Reading an antibody interface on YtxJ, one edit at a time

A single glutamine, on a loop just past a helix, meets residues from two different antibody loops. It belongs to our target, the bacillithiol system redox-active protein YtxJ from Flavobacteriaceae, and the binder is an antibody Fv. All structures and binding outcomes here are computed, not measured.

Target sequence: MGVFGNMFKKSSGQKKEEVKQNNINWIPLKTVDQIKAVTKRSHNKPVGIFKHSTRCAISKTVIKNFDQGFPKELNEKIDIFYIDLLNYRDVSNEVGYEYQVLHQSPQFLLINKGEAVLHASHYDITQIDLEKILK

Starting binder: VH: EVQLVQSGAEVKKPGASVKVSCKASGYTFTRYNAHWVRQAPGQGLEWIGYIRPFSEFATYARKFQGRVTMTADTSTSTVYMELSSLRSEDTAVYYCARIHLSYRNAFAYWGQGTLVTVSS VL: DVQVTQSPSSLSASVGDRVTITCRSSQSARNLFGTNLLSWYLHKPGKAPQLLIYEASKRVSGVPDRFSGSGSGTDFTLTISSLQPEDFATYYCQQNKPGSYTFGQGTKVEIK

This is the structural model for those sequences.
């Protein structure tokens, strides 16, 4: 919702009905303490973390394509968080240390039982088939 | 320079517990998992588990589930591995280890090892 | 659970020989993007293990170029192109995909 939500959601009352909605129920990740909760949650249900830069053309294209290709039904099988890299660089860095993945931008991490079982960066993110990975 | 310095050798009786320490220096302690690996005489390397010092979550190999506990003390940059209900088969050199992020999940840094002897 | 098996368990060789050690994992070490998450270590008595190879084929900085790794999926090889006296050691492979840190049982290389 907030700033991040505006990228993936039809503008209020504005755009064509053909303008795509946000398919992913994006959850903002804004504090280092939330990372502990993400790790704990990942033991019950897979968690995705998307690192996004709002001023990067590659990141904008990648996150749009990632959302557009996401089946809405998968929101029941995975919780997906996003990090606004412009405002929450410290959170992004600590995610990299918590899950032992070198920071890149944009980046997606799939967390299961406290580990990054998958990560991809840049245009590789668009090749992830979450439906297949999650069964 | 990354250093992992372990506590000294231990001699224990069957049924006792042992707690081995690993003091880290040369890096931000809470940013890296601490792994434990052992080698029994005449045997290969065996992964035991790891702890995440910041979140305090630990993951153990199935073989050790229920007998091993790992803890971390951020004030001293020290991780601990405690193994309970010791058997003679637990006689081994115990190593702490850490990855280097450029080498994925491979263990680039190792402590010097701690010999634990379990004998009657 | 993942099982990792090395072959041979031991071998004897002379300085200058080419040595090959194989590693087989019961589950693929390959991630979704084709990266093989398999490592090789050298271990001498009284010393900590030393990482040689990561991602099946990449040498760690400072490791001599006589060490090379190859293979994919479930089958991997460490090659020492010209054995040196300091290469007497036990060698271990490790499948280290997230959630798995399983070592092979080791291959002892003895120099004649």
């Amino acid at each position: 919702m907030g700033v991040f939500g505006n990228m993936f959601k039809k503008s209020s009352g504005q755009k064509k009905e053909e303008v795509k909605q946000n398919n992913i129920n994006w959850i903002p990740l804004k504090t280092v303490d939330q990372i502990k909760a993400v790790t704990k949650r990942s033991h019950n249900k897979p968690v995705g973390i998307f690192k996004h830069s709002t001023r990067c053309a590659i990141s904008k294209t990648v996150i749009k394509n990632f959302d557009q290709g996401f089946p809405k039904e998968l929101n029941e099988k995975i919780d997906i968080f996003y990090i606004d890299l412009l405002n929450y660089r410290d959170v992004s860095n600590e995610v990299g240390y918590e899950y032992q993945v070198l920071h890149q931008s944009p980046q997606f991490l799939l967390i299961n039982k406290g580990e990054a079982v998958l990560h991809a960066s840049h245009y590789d993110i668009t090749q992830i088939d979450l439906e297949k990975i999650l069964k | 320079e990354v250093q992992l310095v372990q506590s000294g050798a231990e001699v224990k009786k069957p049924g006792a517990s042992v707690k081995v320490s690993c003091k880290a220096s040369g890096y931000t302690f809470t940013r890296y998992n601490a792994h434990w690996v052992r080698q029994a005489p005449g045997q290969g390397l065996e992964w035991i588990g790891y702890i995440r010092p910041f979140s305090e979550f630990a993951t153990y190999a199935r073989k050790f589930q229920g007998r091993v506990t790992m803890t971390a003390d951020t004030s001293t940059s020290t991780v601990y591995m405690e193994l309970s209900s010791l058997r003679s088969e637990d006689t081994a050199v115990y190593y702490c280890a850490r990855i280097h992020l450029s080498y994925r999940n491979a263990f680039a840094y190792w402590g010097q090892g701690t010999l634990v002897t379990v004998s009657s | 659970d993942v099982q990792v098996t090395q072959s041979p368990s031991s071998l004897s060789a002379s300085v200058g020989d080419r040595v090959t050690i194989t590693c087989r994992s019961s589950q693929s070490a390959r991630n979704l993007f084709g990266t093989n998450l398999l490592s090789w270590y050298l271990h001498k008595p009284g010393k900590a293990p030393q990482l040689l190879i990561y991602e099946a084929s990449k040498r760690v900085s400072g490791v001599p170029d006589r060490f090379s790794g190859s293979g994919s999926g479930t089958d991997f090889t460490l090659t020492i192109s010209s054995l040196q006296p300091e290469d007497f050691a036990t060698y271990y492979c490790q499948q280290n995909k997230p959630g798995s840190y399983t070592f092979g049982q080791g291959t002892k290389v003895e120099i004649k």

Numbering runs sequentially along each chain and follows no antibody scheme. That glutamine is target Q100. The heavy chain covers it and the helical surface around target T39 and E98, while the light chain lies along the strand from E115 to A120. Each candidate makes one edit to the reference, meaning the best design so far, which is initially the starting binder.

Candidate 1. Heavy-chain Y50N shortens a CDR-H2 tyrosine that rests against target E115 and hydrogen-bonds to it. Predicted binding after Y50N is about the same, so the reference stays. The asparagine makes no lasting contact, and heavy-chain R52 and L101 each lose a contact, while heavy-chain F54 gains target I35. The tyrosine's bond appears dispensable, perhaps because the light chain also holds E115.

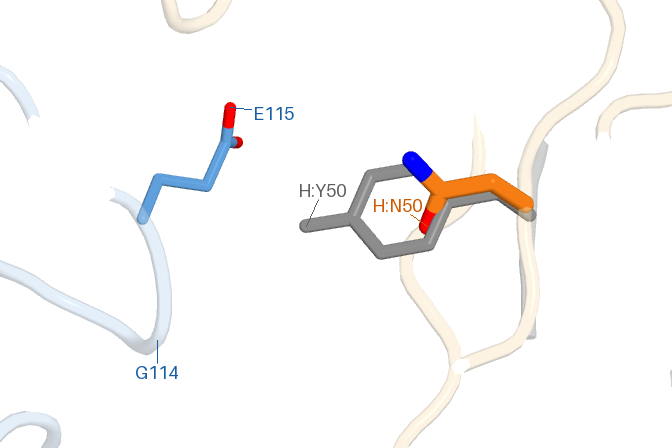
Heavy-chain Y50N, with the old side chain in gray, the new one in orange, and target G114 and E115 in blue. In every panel, a dashed line is a polar contact in that particular model; some don't hold up in repeat predictions, and the text doesn't count them.

Candidate 2. Heavy-chain I99Q puts a polar side chain in CDR-H3, where isoleucine leans on target Q100. Versus the reference, I99Q is predicted to bind about equally well and is not kept. The new glutamine only grazes Q100, and heavy-chain R104 lets go of target H119. Heavy-chain N105 gains a hydrogen bond to the Q100 backbone, which may help offset those losses.

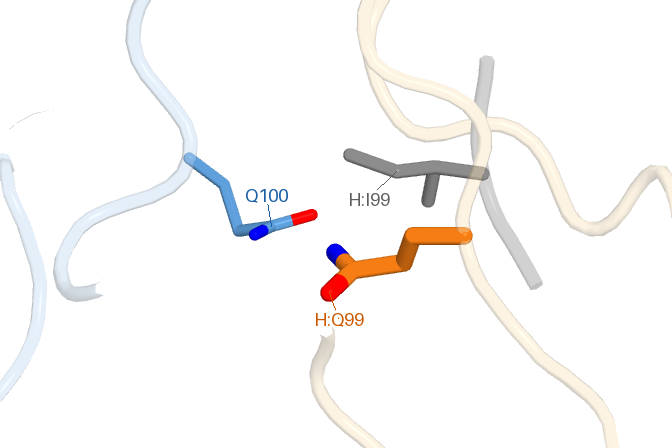
Heavy-chain I99Q beside target Q100.

Candidate 3. Heavy-chain R104T replaces the CDR-H3 arginine that hydrogen-bonds to target H119. The edit makes modelled binding little different, and the reference is unchanged. Threonine finds no steady partner, suggesting that the arginine's bond brings little net benefit.

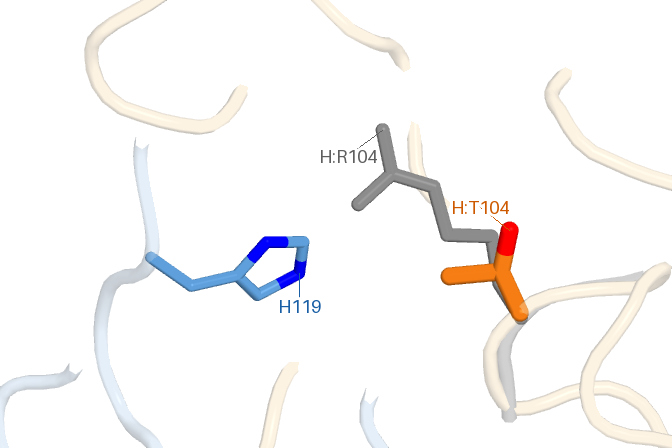
Heavy-chain R104T beside target H119.

Candidate 4. Light-chain L32V trims a CDR-L1 leucine lying against target L118 and I133. L32V is roughly neutral for predicted binding and is set aside. Valine merely brushes L118 and no longer reaches I133, so leucine's hold on this hydrophobic patch is probably modest.

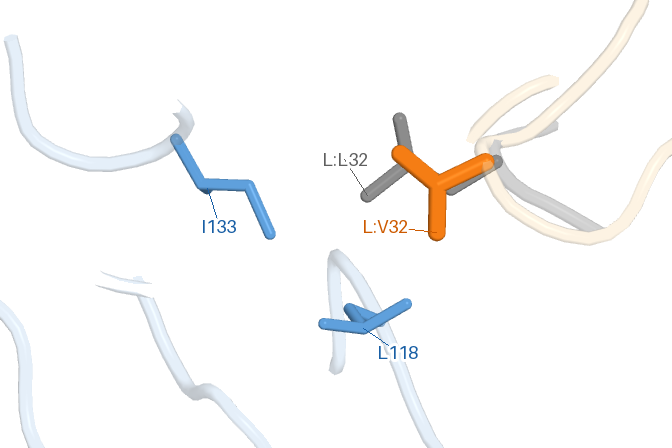
Light-chain L32V with target L118 and I133.

Candidate 5. Heavy-chain R52Y changes a CDR-H2 arginine that hydrogen-bonds to the backbone of target E98 and G114. What follows is a large predicted impairment of binding, and arginine stays. The complex cannot be modelled confidently, leaving the new contacts unknown. Backbone carbonyls suit a flexible, positively charged donor, and a stiff, neutral ring likely cannot bridge them in the same way.

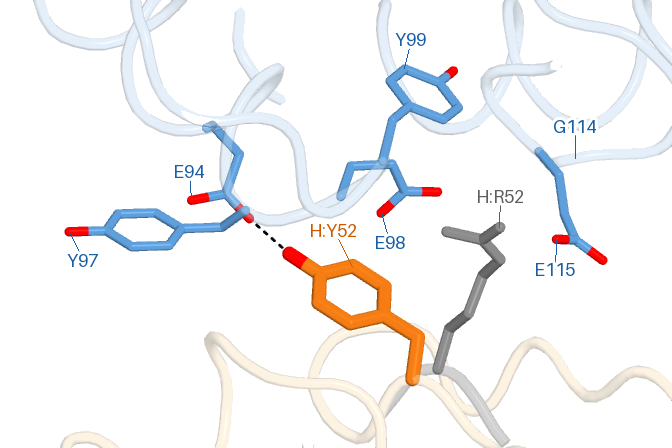
Heavy-chain R52Y among target E94, Y97, E98, Y99, G114 and E115.

Candidate 6. Heavy-chain Y50E swaps the tyrosine touching target E115 for glutamate. Computed binding after Y50E is weaker, so the edit is dropped. No reliable pose emerges here either. Since uncharged asparagine is tolerated at this position, repulsion from E115 is a likelier cause than the missing ring.

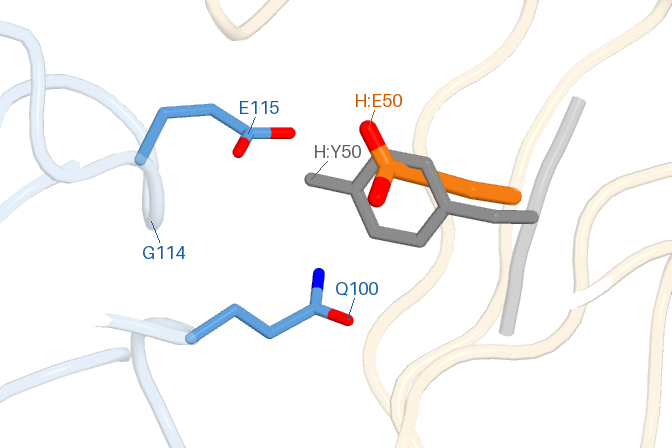
Heavy-chain Y50E with target Q100, G114 and E115.

Candidate 7. Light-chain L32Y puts tyrosine in place of the leucine on target L118 and I133. Versus the reference, L32Y is predicted to bind far better, and it becomes the new reference. Tyrosine keeps both contacts, adds target I128, and hydrogen-bonds to the backbone of Q127 and D129, although light-chain F33 slips off L118. The ring probably covers more of the hydrophobic patch than leucine or valine can, while its hydroxyl anchors it at the edge.

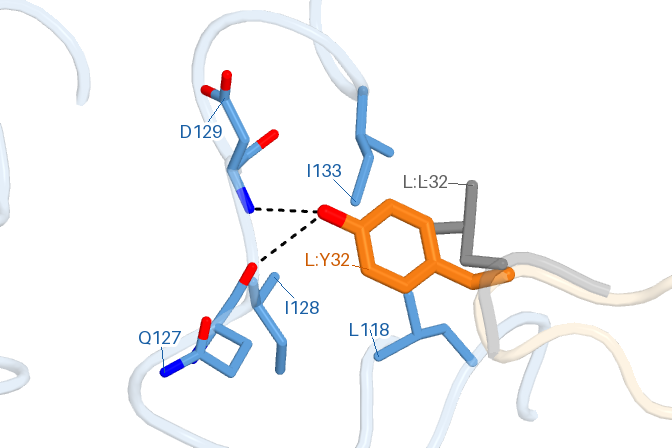
Light-chain L32Y with target L118, Q127, I128, D129 and I133.

Candidate 8. Heavy-chain R104A cuts the arginine bonded to target H119 back to a methyl group. R104A makes predicted binding stronger and joins light-chain L32Y in the reference. Alanine has no persistent contact with the target, so the contacts do not explain the gain. Shedding a long, flexible side chain might help, but threonine does that too without benefit, albeit in an earlier reference.

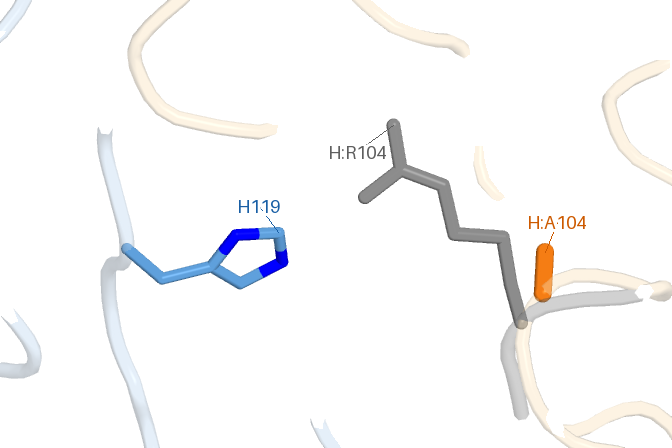
Heavy-chain R104A beside target H119.

Candidate 9. Heavy-chain L101F enlarges a CDR-H3 leucine nestled among target Y97, Q100 and L102. L101F is unfavorable for predicted binding, and leucine stays. The ring keeps Y97 and Q100 but trades L102 for target V101. Heavy-chain R31 loses its salt bridge to target E94, and heavy-chain F54 and F57 lose target I35 and K40, respectively. The extra bulk may nudge the heavy chain out of position.

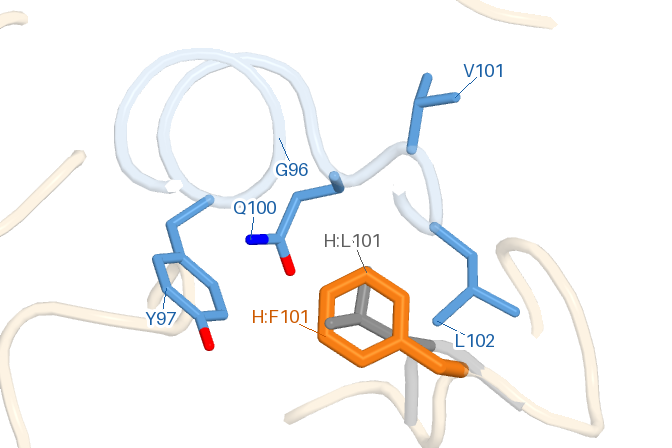
Heavy-chain L101F among target G96, Y97, Q100, V101 and L102.

Candidate 10. Heavy-chain S55K changes a small CDR-H2 serine that touches target T39 and hydrogen-bonds to E98. The computed result is a severe impairment of binding, and the edit is discarded. Lysine gives up both partners and lies against target K36. Heavy-chain F54 comes away from target V32 and I35, and heavy-chain F57 from T39. Crowding, together with two neighboring positive charges, plausibly lifts the loop from the helix.

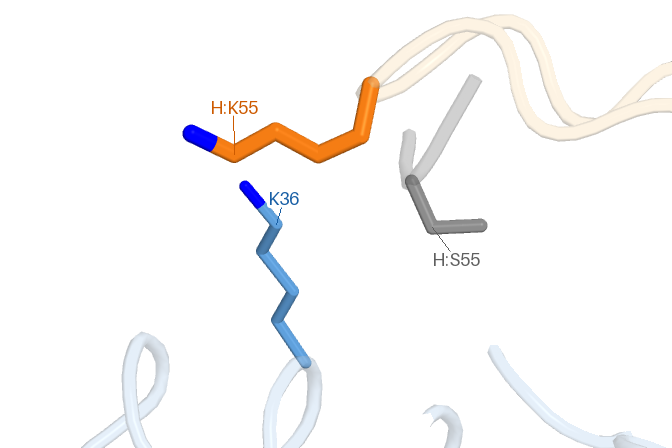
Heavy-chain S55K near target K36, with the old binder laid onto the new pose.

Candidate 11. Light-chain F33N replaces a CDR-L1 phenylalanine that now rests on target A120 and D124. Binding after F33N is expected to be weaker, so the reference holds. Asparagine hydrogen-bonds to the backbone of target H119, but the ring's packing is gone, and light-chain Y32 loses its bond to target D129. The phenylalanine may both cover surface and steady its neighbor.

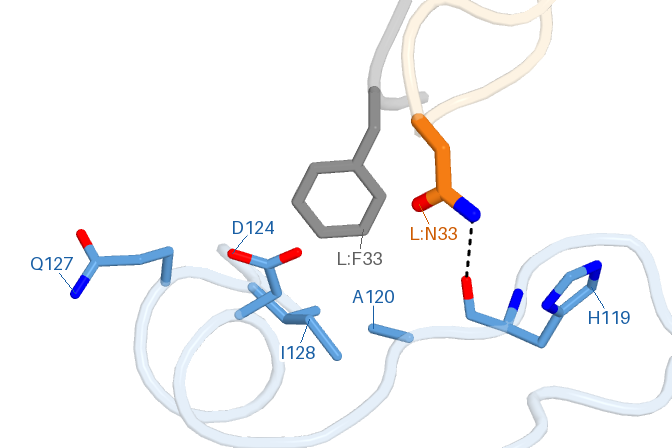
Light-chain F33N with target H119, A120, D124, Q127 and I128.

Candidate 12. Light-chain Y32L restores leucine where tyrosine touches target L118, I128 and I133 and bonds to the Q127 and D129 backbone. Versus the reference, Y32L is predicted to bind far worse, so tyrosine remains. Leucine reaches only L118 and I133, and light-chain F33 loses target D124. This mirrors candidate 7 and suggests that the tyrosine's reach still matters with heavy-chain R104A in place.

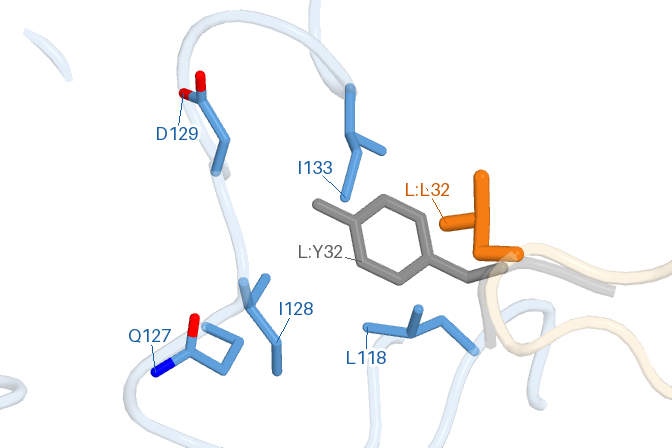
Light-chain Y32L with target L118, Q127, I128, D129 and I133.

Candidate 13. Heavy-chain S55Q offers a longer, uncharged replacement for the serine at target T39 and E98. S55Q makes modelled binding weaker and is not kept. Glutamine touches target K36, T39 and E98 and hydrogen-bonds to the latter two, yet heavy-chain F54 loses target I35 and heavy-chain F57 loses K40. As with lysine, a longer side chain seems to displace its aromatic neighbors, at a cost its own contacts do not repay.

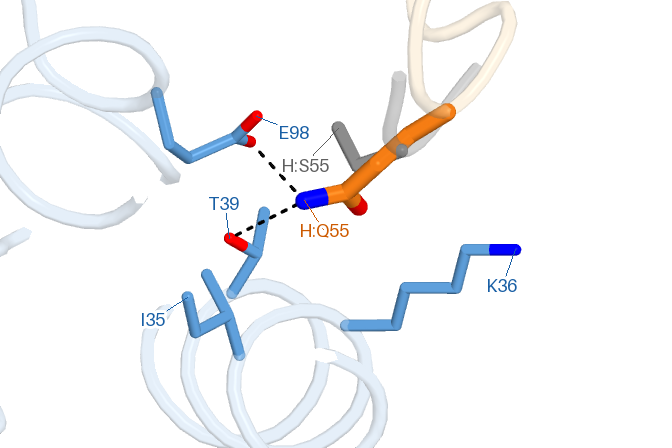
Heavy-chain S55Q with target I35, K36, T39 and E98.

Candidate 14. Heavy-chain R52K exchanges one positive residue for another, where arginine lies against target G114 and bonds to the E98 and G114 backbone. R52K is favorable for predicted binding and enters the reference. Lysine preserves those contacts, and heavy-chain S55 gains target K36. The slimmer side chain may let the loop settle closer while retaining the charged donor that tyrosine lacks.

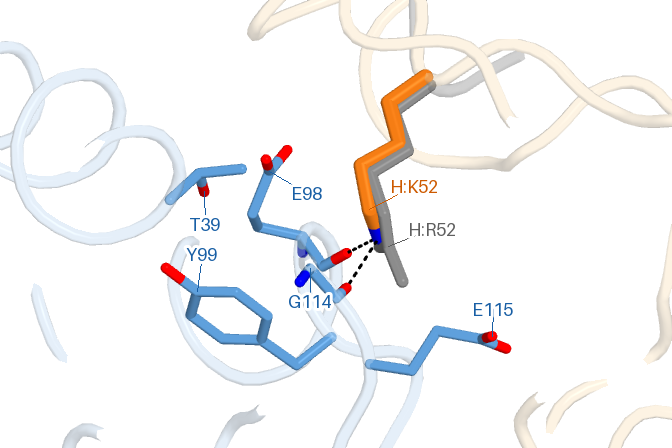
Heavy-chain R52K with target T39, E98, Y99, G114 and E115.

Candidate 15. Light-chain G99H adds a side chain to a CDR-L3 glycine whose backbone hydrogen-bonds to target E115. What follows is essentially no net effect on predicted binding, and glycine stays. Histidine keeps that bond, touches target N112 and E115, and bonds to the N112 backbone, while light-chain P98 loses target A116. The gains and the loss may roughly cancel.

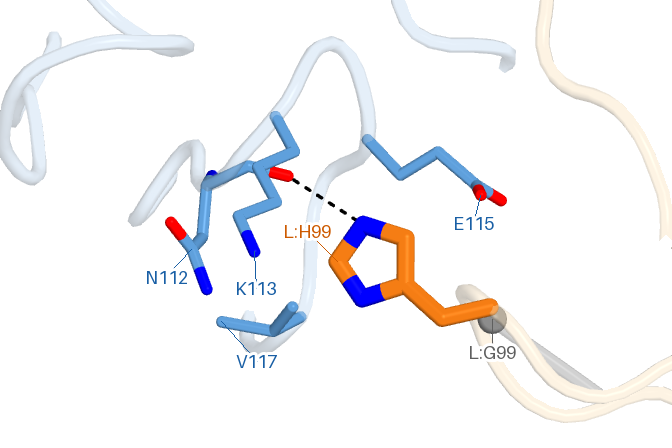
Light-chain G99H with target N112, K113, E115 and V117.

The best design overall is candidate 14, which carries heavy-chain R52K/R104A and light-chain L32Y. It is predicted to bind far better than the starting binder, and its interface is modelled with confidence.

Final binder: VH: EVQLVQSGAEVKKPGASVKVSCKASGYTFTRYNAHWVRQAPGQGLEWIGYIKPFSEFATYARKFQGRVTMTADTSTSTVYMELSSLRSEDTAVYYCARIHLSYANAFAYWGQGTLVTVSS VL: DVQVTQSPSSLSASVGDRVTITCRSSQSARNYFGTNLLSWYLHKPGKAPQLLIYEASKRVSGVPDRFSGSGSGTDFTLTISSLQPEDFATYYCQQNKPGSYTFGQGTKVEIK

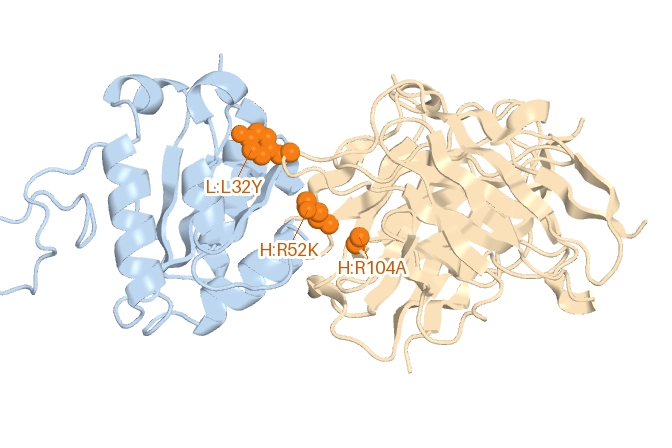
The whole final complex, with the target in pale blue, the binder in pale orange, and side chains that differ from the start as orange spheres.

So what does YtxJ want from a binder? On the light-chain side, the predictions favor an aromatic pair. Tyrosine at position 32 covers target L118, I128 and I133 and bonds to the nearby backbone, while phenylalanine at 33 covers target A120 and D124.

On the heavy-chain side, they favor a flexible positive residue at 52, lysine over arginine, to bridge the backbone of target E98 and G114. A small serine at 55 appears to leave heavy-chain F54 and F57 seated on the target helix, and leucine at 101 suits the surface around target Q100. Alanine is preferred at 104, even without a steady contact. Heavy-chain positions 50 and 99 and light-chain position 99 each tolerate a polar replacement without gaining from it.

The predictions argue against giving up either light-chain ring, placing a negative charge at heavy-chain 50 near target E115, putting aromatic bulk at heavy-chain 52 or 101, or lengthening heavy-chain 55. Above all, they favor side chains that reach the target while leaving the neighboring loops in place.